The target was a threonine transporter from Alphaproteobacteria, possibly a single domain of it.

Target sequence: MTPASASPRREGRIFNSPLEHGLRMLFILNANEGRSADLQRLVSFDYLLVHSGDADGPESLHPAVPFRGGELLVKREALSMGLDRMFSRELIDKRFDHSGITYASNALTAAFLALLASDYARQLAIRARWTIATFGELDDRALDDFMSERIGKWGAEFNRVGSLEKLVL

Starting binder sequence: SLRLRVVFEDPDDAPRRSILTIRIGGARVLRTVTFDDDGEAEVEIDAAPGELITVKHLGDFDPDEDVPPAEKTVRLDDDTTVRLRR

All structures and effects on binding were computed predictions, and none was measured.

The first candidate had methionine in place of binder Leu30, methionine in place of Phe61 and lysine in place of Pro69. Leu30 had touched target Ala107 and Leu108, and Pro69 target Arg89, while Phe61 had nestled among target Leu19, Leu23, Met86, Arg89, Leu91 and Phe112. Relative to the starting design, these substitutions were predicted to make a poorer binder, and they were dropped. No reliable binding mode emerged. Removing an aromatic ring from a largely hydrophobic pocket was a plausible cause, although it was not tested alone.

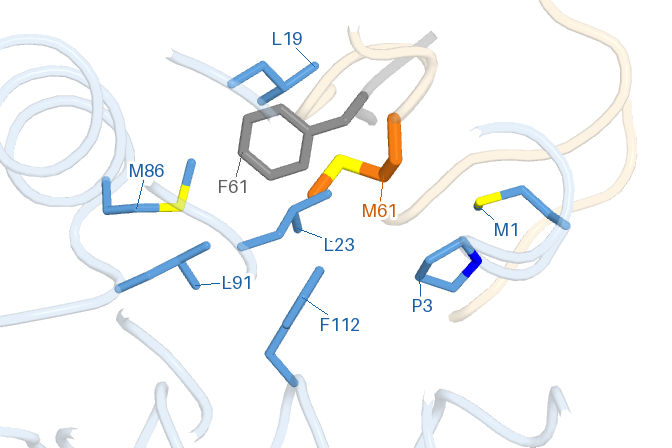
Methionine (new, orange) in place of binder Phe61 (old, gray), with target residues in blue, including Leu19, Leu23, Met86, Leu91 and Phe112. In every panel, a dashed line is a polar contact in that particular model; only those that persist from model to model count as bonds in the text.

The next candidate had valine in place of Ile19, on the binder's second strand, which had lain against target Leu108, Ala111, Phe112 and Leu115. The substitution appeared to leave predicted affinity higher, and this design became the current lead. Valine kept these contacts except for Phe112. A shorter, still β-branched side chain may have let the strand settle more comfortably against the target helix.

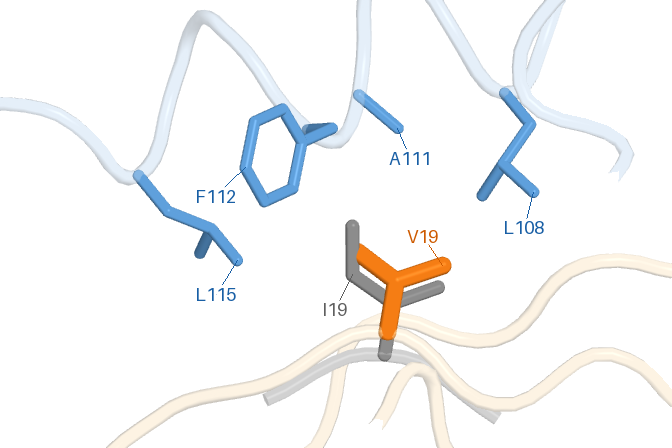
Valine in place of binder Ile19, with target Leu108, Ala111, Phe112 and Leu115.

Valine was then tried in place of Leu58, a binder loop residue that had touched target Leu108 and Phe112. The computed verdict was a greatly impaired binder, and the lead was kept. The complex could not be modelled with confidence. In this sequence context, the loop may have needed the reach of leucine to meet the hydrophobic surface.

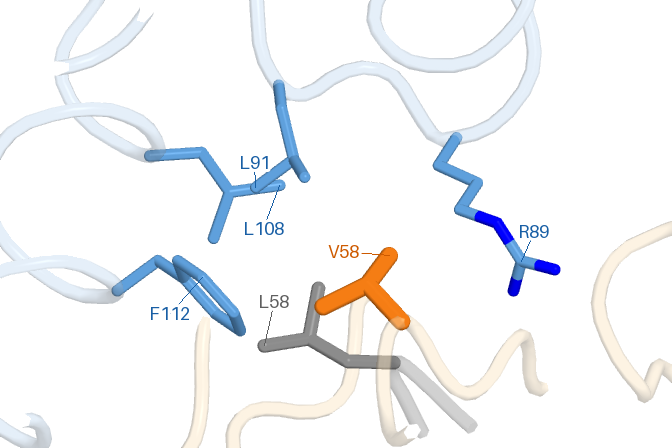
Valine in place of binder Leu58, with target Arg89, Leu91, Leu108 and Phe112.

Another candidate had serine in place of Arg23, on the binder's second strand, which had formed a salt bridge with target Glu90. Predicted affinity turned out essentially unchanged, and arginine was retained. Serine made no persistent contact with the target. The salt bridge thus seemed dispensable, perhaps because other basic binder residues lay near Glu90.

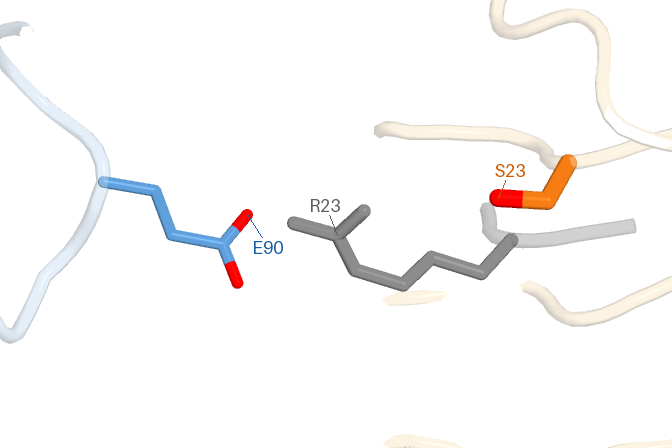
Serine in place of binder Arg23, with target Glu90.

Lysine in place of binder Arg17 was combined with leucine in place of Val19 and threonine in place of Leu30. Arg17 had touched target Leu115; Val19, target Leu108, Ala111 and Leu115; and Leu30, target Ala107 and Leu108. This variant was expected to show much weaker binding than the current lead and was discarded. It had no dependable docked arrangement. Leucine may have crowded the helix, or threonine's hydroxyl may have suited the nonpolar patch poorly, but the effects could not be separated.

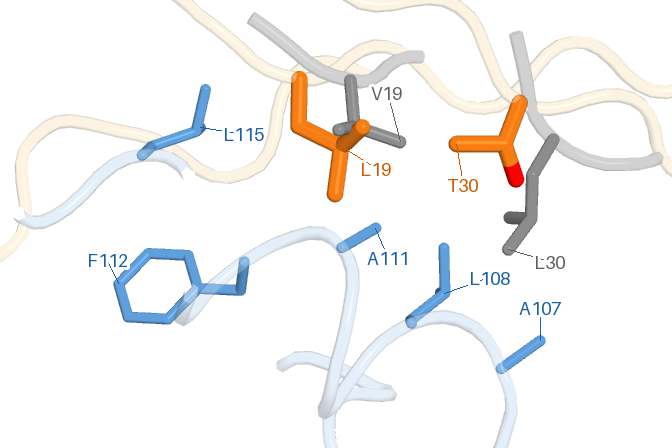
Leucine and threonine in place of binder Val19 and Leu30, with target Ala107, Leu108, Ala111, Phe112 and Leu115.

The following candidate had isoleucine in place of binder Leu30, glutamate in place of His57 and leucine in place of Pro63. Leu30, on the third strand, had touched target Ala107 and Leu108, and the loop residue Pro63 target Leu19; His57 had no lasting target contact. The variant was predicted to bind more avidly than the current lead and replaced it. Ile30 kept the same partners, Glu57 stayed clear of the target, Leu63 only grazed target Leu19, and binder Thr21 gained contact with target Leu108. Isoleucine's preference for strands or a freer loop without proline might have helped, but no substitution could be credited individually.

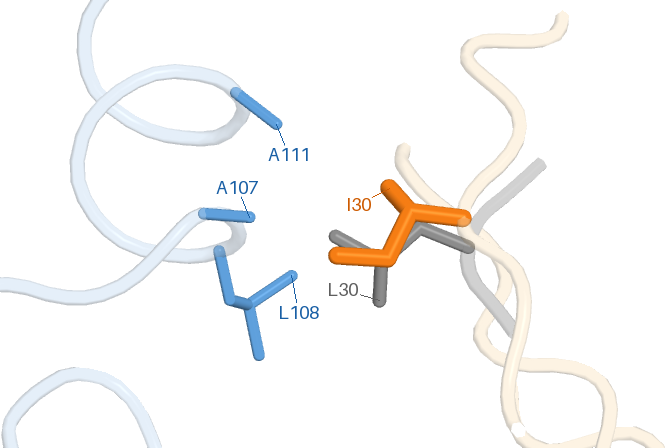
Isoleucine in place of binder Leu30, with target Ala107, Leu108 and Ala111.

Tryptophan was next put in place of binder Leu58, which in this lead had touched target Phe112 and formed a backbone hydrogen bond with target Arg89. Relative to the current lead, the substitution made a poorer binder in the prediction and was not kept. Tryptophan lay against target Arg89 and Leu108, and the binder moved, so that its Leu63 met target Leu19 while its Phe61 lost target Leu23. The indole was probably too bulky to fit without disturbing Phe61.

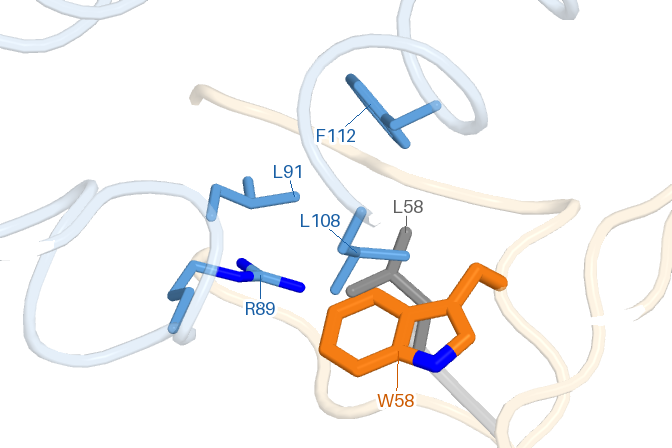
Tryptophan in place of binder Leu58, with target Arg89, Leu91, Leu108 and Phe112.

A further candidate had valine in place of binder Ala41, arginine in place of Lys56 and isoleucine in place of Val67. Ala41 had no regular target partner, Lys56 had formed a salt bridge with target Glu90, and Val67 a backbone hydrogen bond with target Arg89. The substitutions seemed to leave predicted affinity about where it was, and the lead stood. Val41 made no steady contact, and Ile67 preserved the backbone bond. Arg56 exchanged the salt bridge for a hydrogen bond to the backbone of target Arg89, which brought two positive charges close together. Gains and losses may have cancelled.

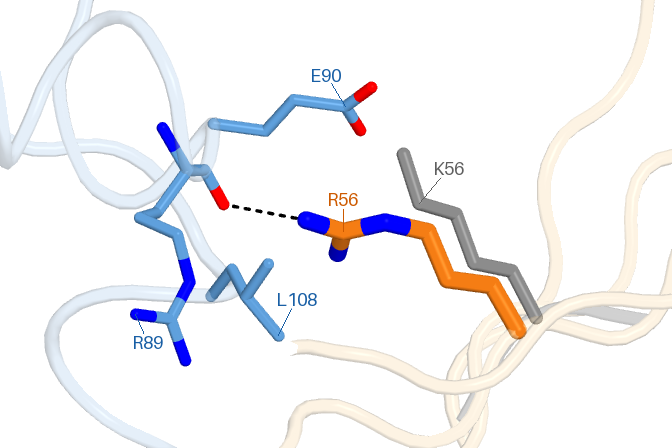
Arginine in place of binder Lys56, with target Arg89, Glu90 and Leu108.

Valine in place of binder Ala41 and isoleucine in place of Val67 were then combined with valine in place of Leu58. Ala41 had been out of steady contact, the backbones of Leu58 and Val67 had bonded to target Arg89, and Leu58 had also touched target Phe112. The predicted verdict was an improved binder, and all three substitutions passed into the new lead. Val58 lay against target Leu108 and Phe112 without the backbone bond, Ile67 kept its own, and Val41 still had no target partner. Since valine at position 58 had fared badly earlier, its effect apparently depended on context, supplied by the accompanying substitutions, those adopted in between, or both.

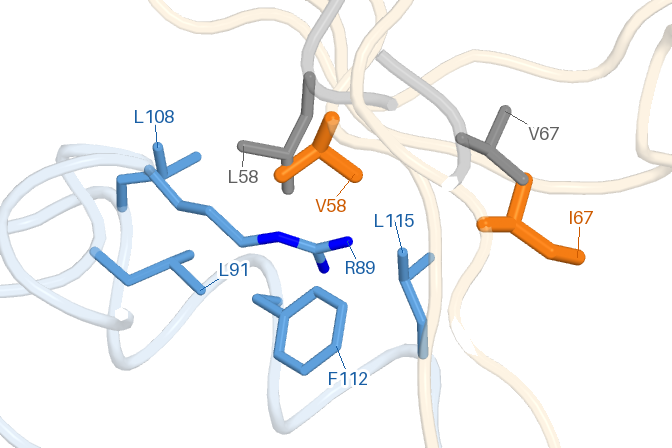
Valine and isoleucine in place of binder Leu58 and Val67, with target Arg89, Leu91, Leu108, Phe112 and Leu115.

The next candidate had methionine in place of binder Leu63, which by now rested against target Ile14, Glu20 and Tyr120. Computed affinity turned out far lower, and leucine was kept. Methionine touched target Leu19, Glu20 and Leu23, leaving Ile14 and Tyr120. The site seemed to require leucine's branched shape as well as its hydrophobicity.

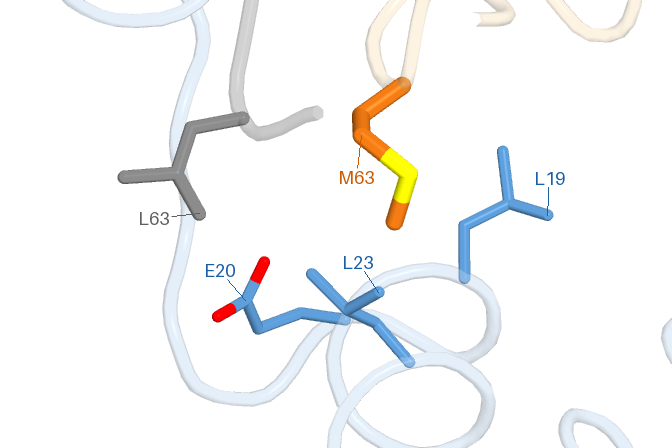
Methionine in place of binder Leu63, with the earlier binder superposed on the new model and target Leu19, Glu20 and Leu23 drawn.

Valine was also tried in place of binder Leu63, the partner of target Ile14, Glu20 and Tyr120. This variant was expected to show much weaker binding than the current lead and was set aside. Valine touched only target Leu19. Binder Asp64 gained a salt bridge with target Arg13, but binder Val58, Phe61 and Asp66 lost target Phe112, Leu23 and Leu19, respectively. Valine was probably too short to hold this loop in position.

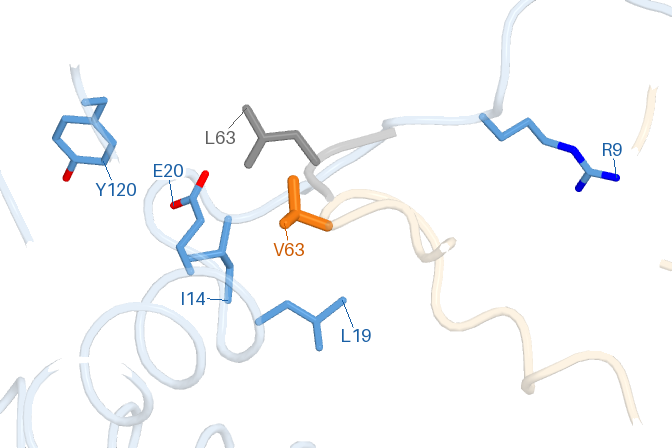
Valine in place of binder Leu63, with target Arg9, Ile14, Leu19, Glu20 and Tyr120.

Another candidate had histidine in place of binder Val19, which had touched target Leu108, Ala111 and Leu115. It was predicted to bind far less avidly than the current lead and was not pursued. No trustworthy binding mode was found. A larger, polar ring presumably fitted badly against a helix face that offered it no obvious hydrogen-bonding partner.

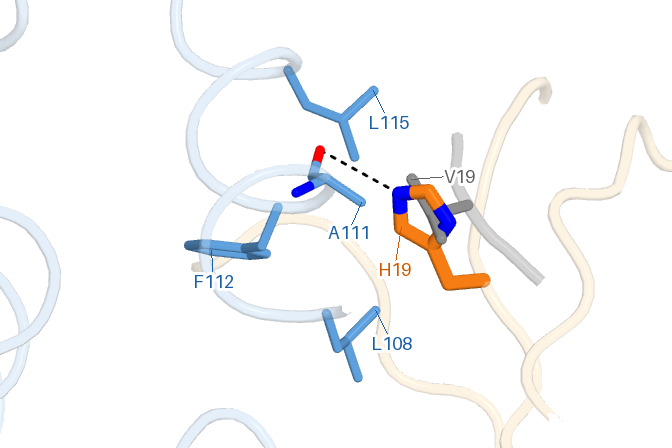
Histidine in place of binder Val19, with target Leu108, Ala111, Phe112 and Leu115.

Lysine in place of binder Arg28 was then tested with phenylalanine in place of Leu63 and aspartate in place of Glu65. Arg28 had hydrogen-bonded to the backbone of target Glu90, Leu63 had touched target Ile14, Glu20 and Tyr120, and Glu65 had brushed target Leu19. Relative to the current lead, the substitutions made a much poorer predicted binder and were dropped. Lys28 and Asp65 formed salt bridges with target Glu90 and Arg85, respectively, but Phe63 found no stable partner. The binder shifted, its Val58 losing target Phe112 and its Asp66 losing target Leu19 and Arg85. The new ion pairs apparently could not offset these losses.

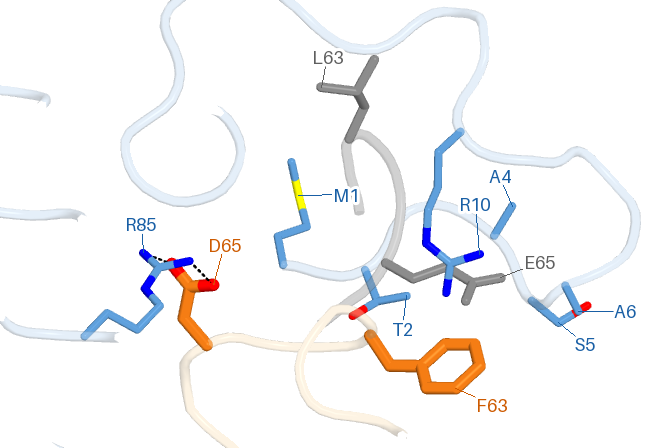
Phenylalanine and aspartate in place of binder Leu63 and Glu65, with the earlier binder superposed on the new model and target residues including Met1, Arg10 and Arg85.

The following candidate had valine in place of binder Ser18, leucine in place of Ile30 and tyrosine in place of Lys56. Ser18 had skimmed target Leu115, Ile30 had touched target Ala107 and Leu108, and Lys56 had paired with target Glu90. The substitutions appeared to leave predicted affinity far lower, and none was kept. Val18 and Leu30 kept the same partners, while Tyr56 replaced the salt bridge with a hydrogen bond. The binder was repositioned, gaining contacts with target Arg89 and Leu91, but its Thr21 lost target Leu108 and its Phe61 lost target Leu19 and Leu23. Unseating Phe61 may have outweighed the gains.

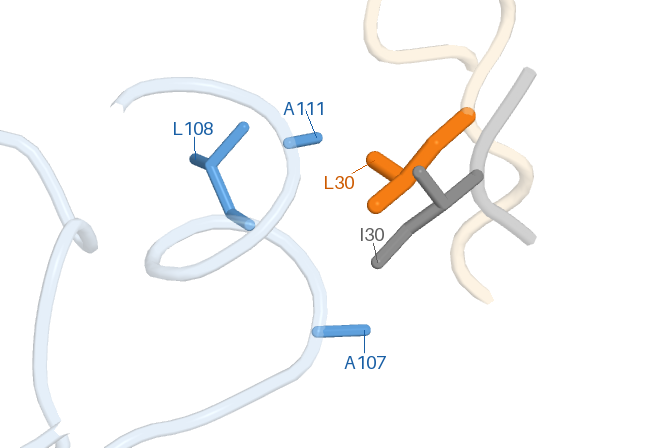
Leucine in place of binder Ile30, with target Ala107, Leu108 and Ala111.

Leucine was next put in place of Phe35, a binder loop residue with no sustained target contact. The computed verdict was a severely impaired binder, and phenylalanine stayed. Leucine made no steady contact either, yet the binder moved, and its Val19, Val58 and Phe61 lost target Leu108, Phe112 and Leu23, respectively. The effect was presumably indirect, with Phe35 supporting the fold that presented these residues.

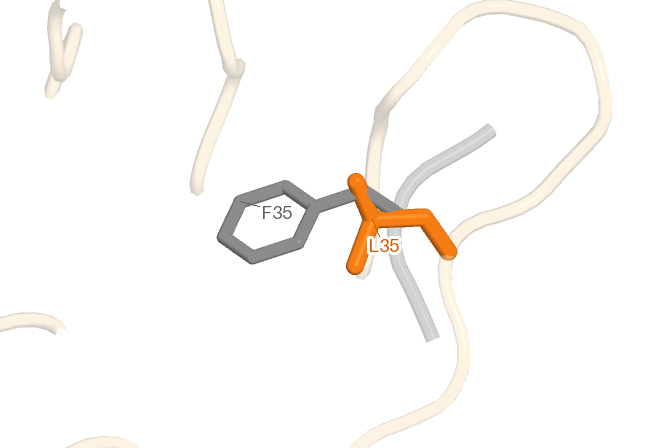
Leucine in place of binder Phe35, with no target residue near enough to be drawn.

A further candidate had isoleucine in place of binder Ser18, leucine in place of Ile30 and leucine in place of Val58. Ser18 had lightly touched target Leu115; Ile30, in fuller contact, had met target Ala107 and Leu108, and Val58 target Leu108 and Phe112. Predicted affinity turned out much lower, and the lead was retained. All three positions kept their partners, and Leu58 added target Leu91. However, the binder shifted, and its Thr21, Phe61 and Leu63 lost target Leu108, Leu23 and Glu20, respectively. Thr21 had now lost its contact both times leucine returned to position 30, suggesting a link, although that substitution was never isolated.

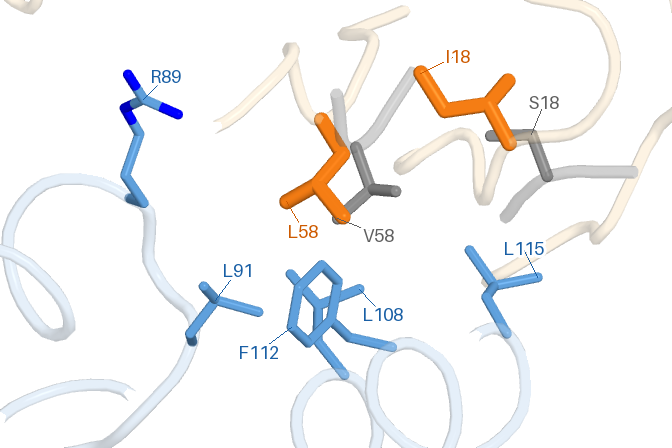
Leucine and isoleucine in place of binder Val58 and Ser18, with target Arg89, Leu91, Leu108, Phe112 and Leu115.

The best design overall was the ninth candidate, which was predicted to bind far better than the start, with a confidently modelled interface. It carried Val19, Ile30, Val41, Glu57, Val58, Leu63 and Ile67.

Final binder sequence: SLRLRVVFEDPDDAPRRSVLTIRIGGARVIRTVTFDDDGEVEVEIDAAPGELITVKEVGDFDLDEDIPPAEKTVRLDDDTTVRLRR

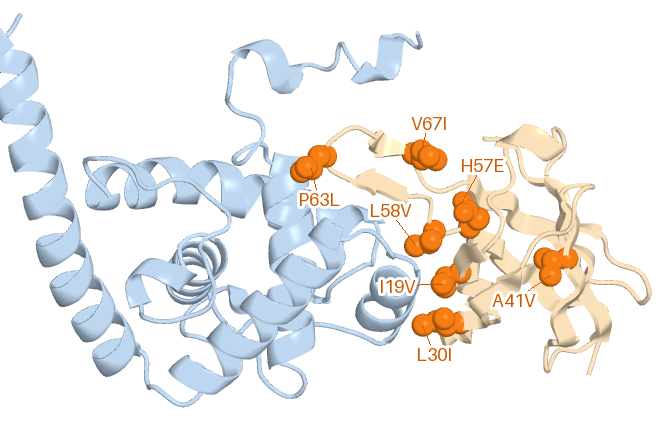
The final complex, with the target in pale blue, the binder in pale orange and side chains differing from the start as orange spheres.

The predictions favored compact, β-branched hydrophobic side chains against the target helix bearing Ala107, Leu108, Ala111, Phe112 and Leu115. These were valine at binder position 19, isoleucine at 30 and, only in the later sequence context, valine at 58. They also favored keeping binder Phe61 in the pocket lined by target Leu19, Leu23, Met86, Leu91 and Phe112, and binder Leu63 against target Ile14, Glu20 and Tyr120.

Polar contacts completed the modelled interface. Binder Lys56, Arg28 and the apparently dispensable Arg23 engaged target Glu90, binder Asp66 paired with target Arg85 and Arg89, and the backbones of binder Asp60 and Ile67 bonded to target Arg89.

The predictions disfavored histidine at binder position 19, tryptophan at 58, methionine or valine at 63, and leucine in place of Phe35, even though that residue lay outside the interface. New salt bridges did not rescue candidates that had lost hydrophobic packing.